Client: My target is the YokE-like PH domain-containing protein from Eubacteriales.

Target sequence: MANQEKYAQQMQDAGVCDARGAALCATVKELPDGSFGMVLLGVKGNDLLIYDTNMKSEPLKLMRTIPLKGVTDFSTTSLMGEILKGYTFRFTSDGFTYSFKNCRRQAFLDVLQQEINK

Starting minibinder: QILSAEEFLEIAYELYEEYKDPEVVEEIIVNLILYYLEEFGVSEEEQEEIAYNVIKAFKEKYQ

Consultant: Every structure and binding change here is a computational prediction, not a measurement.

Client: Is binding preserved if I mutate the binder's valine 30 to threonine?

Consultant: No, predicted binding is reduced. Val30, in helix 2, rests against target Leu84 and Arg104, whereas the mutant has no reliable placement. Threonine swaps a methyl for a hydroxyl, which probably suits this greasy contact poorly.

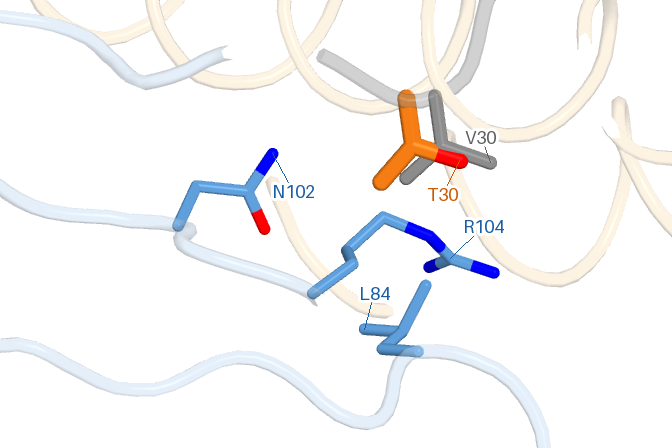
Valine 30 to threonine near target Leu84 and Arg104, with the old side chain gray, the new orange and the target blue. Dashes in these pictures mark polar contacts in a single prediction; the description keeps to bonds found in a majority of the models.

Client: Would I regret ordering valine 24 to isoleucine?

Consultant: No, modelled binding improves greatly, and this becomes the baseline. Val24, in helix 2, touches target Tyr7; isoleucine's extra carbon lets it reach Gln4 too, probably filling spare room. Binder Asp21 now hydrogen-bonds to that glutamine's side chain instead of its backbone, and binder Glu27 gains a hydrogen bond to target Leu24's backbone.

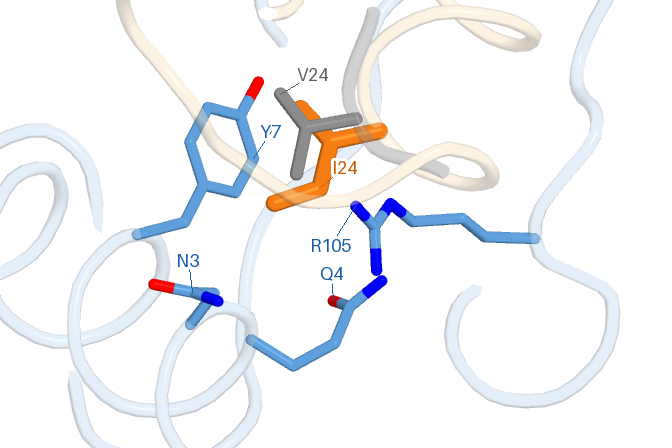
Valine 24 to isoleucine, beside target Gln4 and Tyr7.

Client: Is leucine 34 to phenylalanine deleterious?

Consultant: No, it's predicted to be about neutral, so the baseline keeps leucine. From helix 2, Leu34 meets target Lys85 and Asn102. The ring retains only Asn102, suggesting some latitude here.

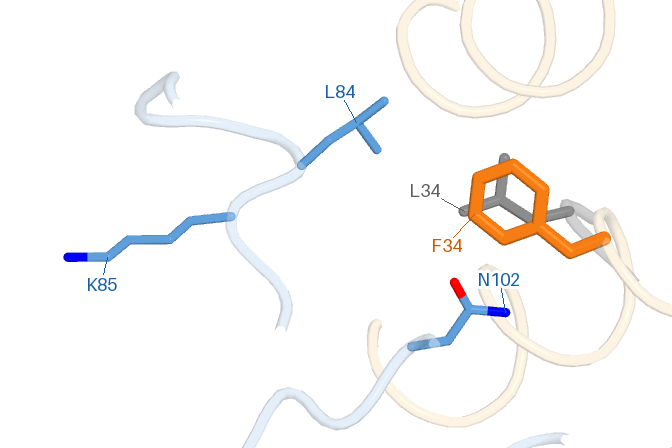
Leucine 34 to phenylalanine, near target Lys85 and Asn102.

Client: Does isoleucine 24 to leucine leave affinity intact?

Consultant: No, predicted affinity drops sharply. The fit against target Gln4 and Tyr7 gives way to an uncertain binding mode. These side chains are the same size, so where they branch probably matters.

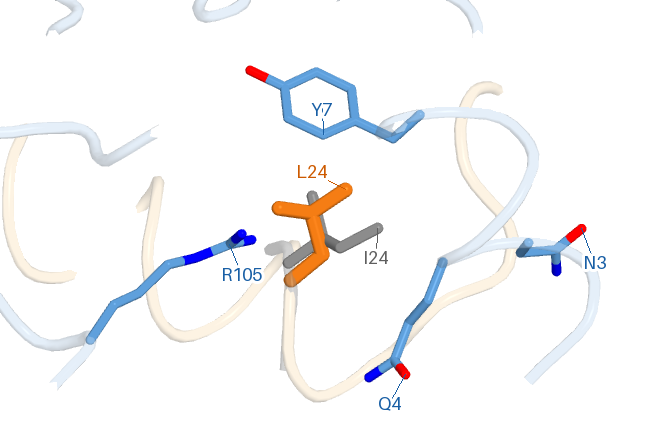
Isoleucine 24 to leucine, with target Gln4 and Tyr7.

Client: Is binding preserved with leucine 32 to tyrosine?

Consultant: Preserved and improved, in the prediction, so Tyr32 joins Ile24 in the baseline. This helix 2 position still lies against target Met38 and Met55, and aromatic rings often pair well with methionine. Binder Ile11 and Ile28 now reach Met55 too, perhaps outweighing lost contacts between binder Ile28 and target Leu24, and binder Val30 and target Arg104.

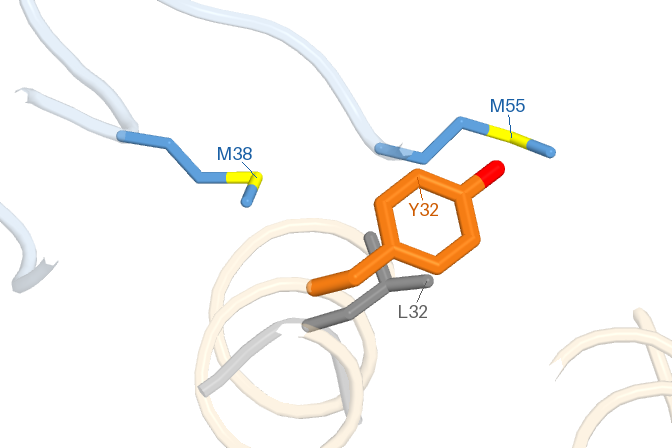
Leucine 32 to tyrosine, beside target Met38 and Met55.

Client: Is tyrosine 32 to isoleucine something I'd regret ordering?

Consultant: Probably; computed binding gets worse. Isoleucine still touches both target methionines, but binder Ile11 and Ile28 lose Met55. The ring seems to organize this patch better than either leucine or isoleucine.

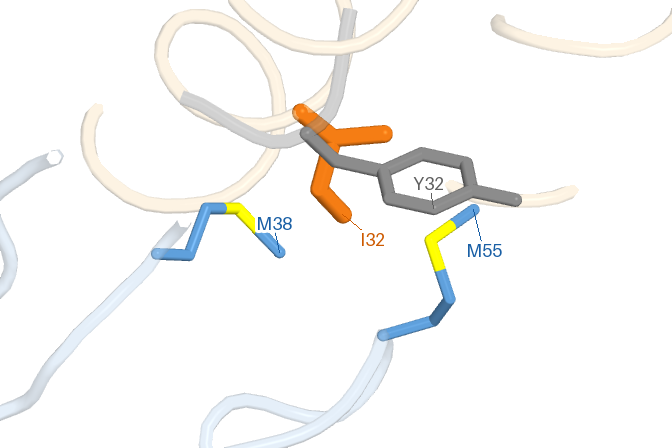
Tyrosine 32 to isoleucine, with target Met38 and Met55.

Client: Is glutamate 27 to isoleucine deleterious?

Consultant: Yes, strongly so in the prediction. Glu27, in helix 2, forms a salt bridge with target Arg105 and a hydrogen bond to target Leu24's backbone. Isoleucine's side chain can make neither, and no dependable complex emerges.

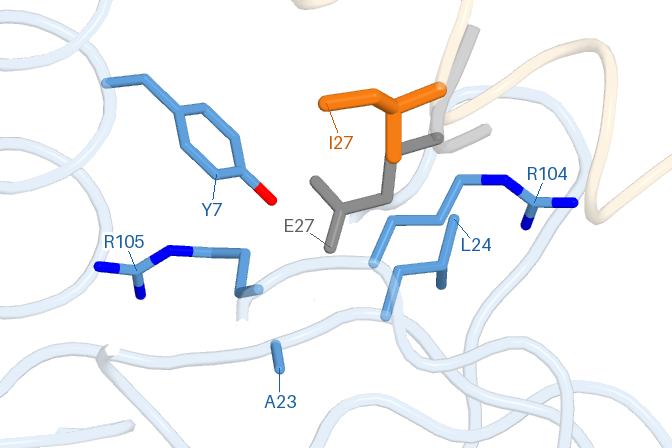
Glutamate 27 to isoleucine, near target Leu24 and Arg105.

Client: Does glutamate 27 to aspartate leave affinity intact?

Consultant: No, expected affinity drops. Aspartate pairs with both target Arg104 and Arg105, but loses the packing and backbone hydrogen bond at target Leu24, while binder Glu26 loses its bridge to Arg104. Charge apparently helps, but so does glutamate's reach.

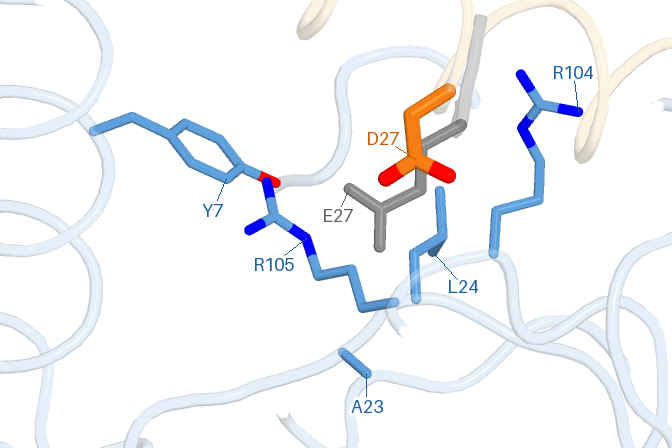
Glutamate 27 to aspartate, with target Leu24, Arg104 and Arg105.

Client: Is binding preserved in the isoleucine 24 to methionine mutant?

Consultant: No, predicted binding is greatly reduced. Isoleucine nestles against target Gln4 and Tyr7, but with flexible, unbranched methionine the binder cannot be placed convincingly. Hydrophobicity alone seems insufficient.

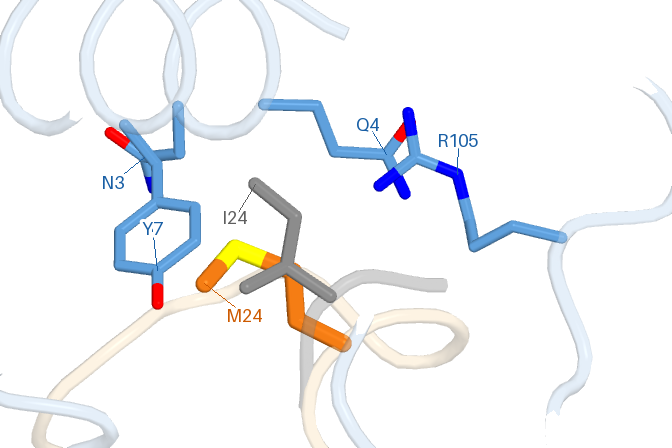
Isoleucine 24 to methionine, near target Gln4 and Tyr7.

Client: Would I regret asparagine 31 to aspartate?

Consultant: Probably; modelled binding gets much worse. Asn31, midway along helix 2, hydrogen-bonds to the target backbone at Leu24, Ala26 and Asn102, while the mutant's docking is uncertain. Aspartate lacks the amide's hydrogen-bond donor and probably buries a charge.

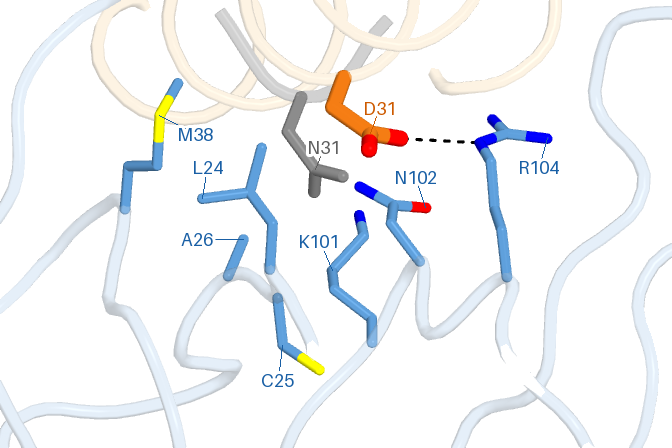
Asparagine 31 to aspartate, among target Leu24, Ala26 and Asn102.

Client: Is valine 30 to asparagine deleterious?

Consultant: Yes, the predicted harm is large. Valine leans on target Leu84, and asparagine yields no trustworthy arrangement. As with threonine, a polar group seems unwelcome beside that leucine.

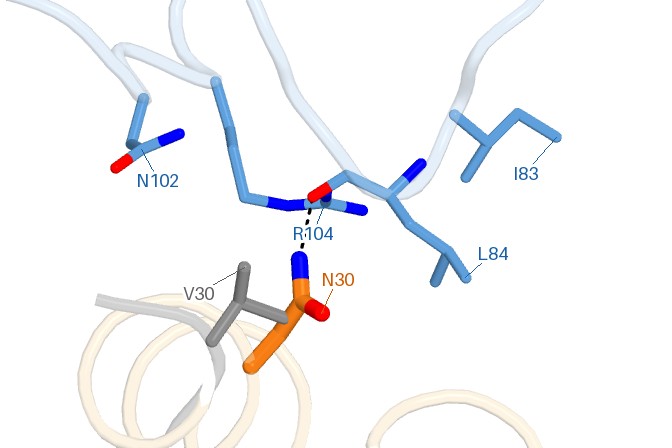
Valine 30 to asparagine, near target Ile83 and Leu84.

Client: Does glutamate 39 to isoleucine leave affinity intact?

Consultant: Yes, computed affinity is essentially intact, and the baseline stays as it is. Neither side chain at this helix 2 position engages the target consistently, which probably explains the indifference.

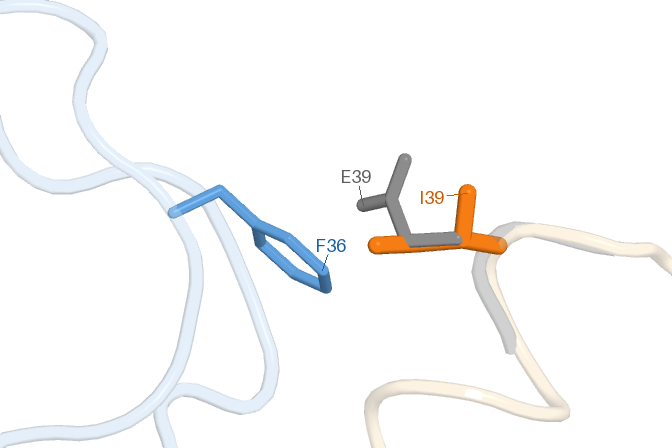
Glutamate 39 to isoleucine, with target Phe36.

Client: Is binding preserved with leucine 15 to phenylalanine?

Consultant: No, it's predicted to fall steeply. Leu15, in helix 1, only grazes target Met55 and Lys56. Phenylalanine presses on both, but binder Ile28 shifts from target Met55 to Leu24, and binder Val30 loses target Leu84. The ring may disturb neighboring packing.

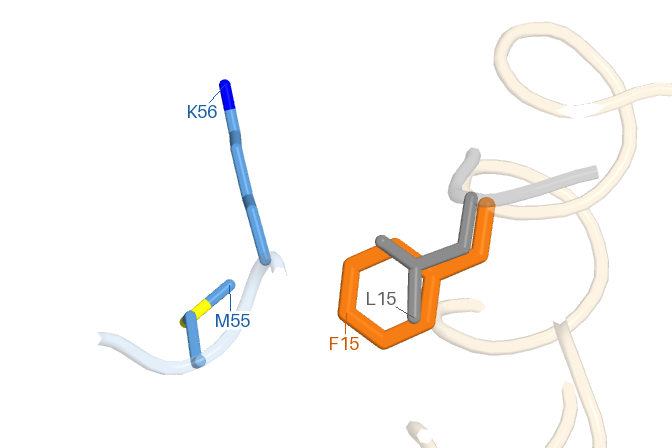
Leucine 15 to phenylalanine, beside target Met55 and Lys56.

Client: Is isoleucine 24 to lysine a mutation I'd regret?

Consultant: Probably; expected binding gets far worse, with no credible bound arrangement. Lysine replaces compact packing against target Gln4 and Tyr7 with a long, positive side chain, which nearby target Arg105 may also repel.

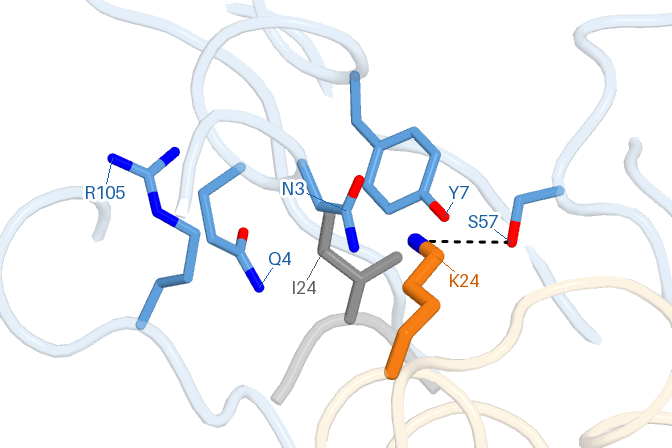
Isoleucine 24 to lysine, near target Gln4, Tyr7 and Arg105.

Client: Is leucine 15 to proline deleterious?

Consultant: Yes, severely, as modelled. Proline touches target Met55 more than leucine does, but binder Asp21 loses target Gln4, and binder Glu27 loses its hydrogen bond to target Leu24. Proline probably distorts helix 1.

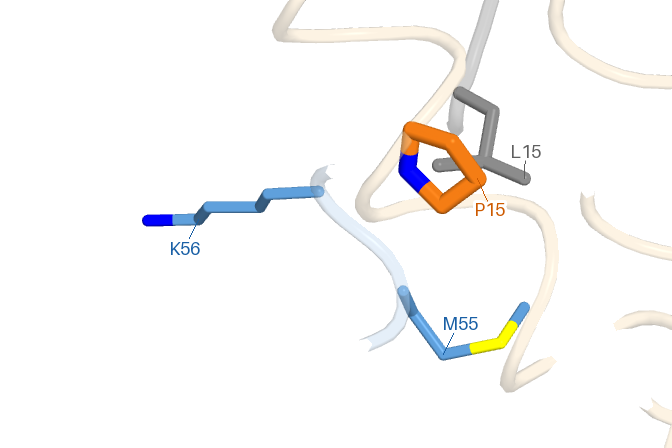
Leucine 15 to proline, with target Met55 and Lys56.

Client: Does asparagine 31 to glutamine leave affinity intact?

Consultant: No, predicted affinity drops heavily. Glutamine keeps the hydrogen bonds to target Asn102 and reaches target Met38, but loses those to the target backbone at Leu24 and Ala26. The amide apparently sits one carbon too far out.

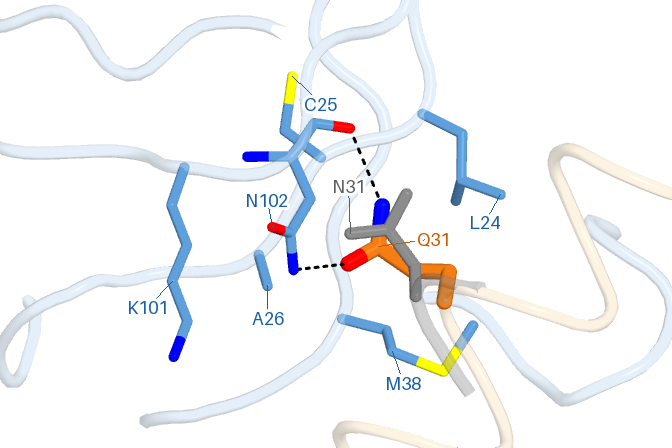
Asparagine 31 to glutamine, among target Leu24, Ala26, Met38 and Asn102.

Client: Is binding preserved with leucine 15 to methionine?

Consultant: No, computed binding is much reduced. Methionine settles against target Met55, which leucine only brushes, and binder Ile28 again trades that residue for target Leu24. These modest shifts don't fully explain so large a loss.

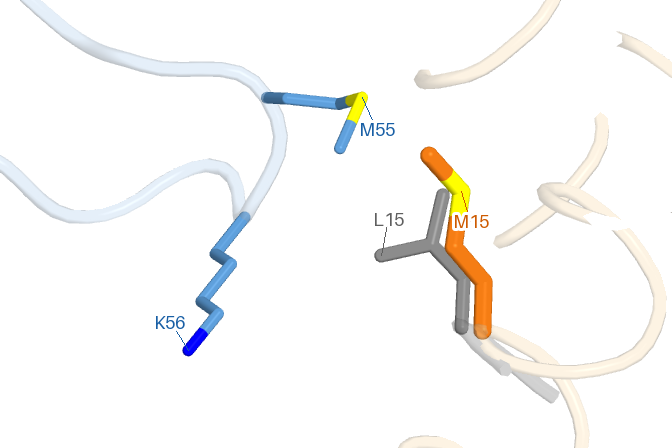
Leucine 15 to methionine, near target Met55 and Lys56.

Client: Which design comes out best?

Consultant: The one combining valine 24 to isoleucine with leucine 32 to tyrosine. Its predicted binding is far better than the starting design's, and its interface is modelled with confidence.

Final sequence: QILSAEEFLEIAYELYEEYKDPEIVEEIIVNYILYYLEEFGVSEEEQEEIAYNVIKAFKEKYQ

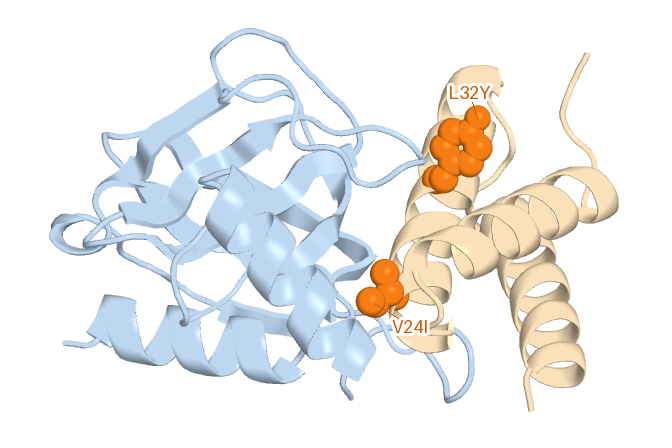
The final complex, with the target pale blue, the binder pale orange, and the mutated Ile24 and Tyr32 side chains as orange spheres.

Client: What does this target want from a binder?

Consultant: The predictions favor an interface carried by helix 2. For packing, they prefer isoleucine at 24 against target Gln4 and Tyr7, nonpolar valine at 30 against target Leu84, and tyrosine at 32 against target Met38 and Met55. For polar contacts, length matters along with chemistry: glutamate at 27 reaches target Arg105 and Leu24, and asparagine at 31 fits the backbone of the target's strands.

They favor keeping leucine at binder position 15 over phenylalanine, methionine or proline, and avoiding polar residues at 30, leucine or long unbranched chains at 24, and even close substitutes at 27 and 31. Positions 34 and 39 look more forgiving, though each rests on a single mutant.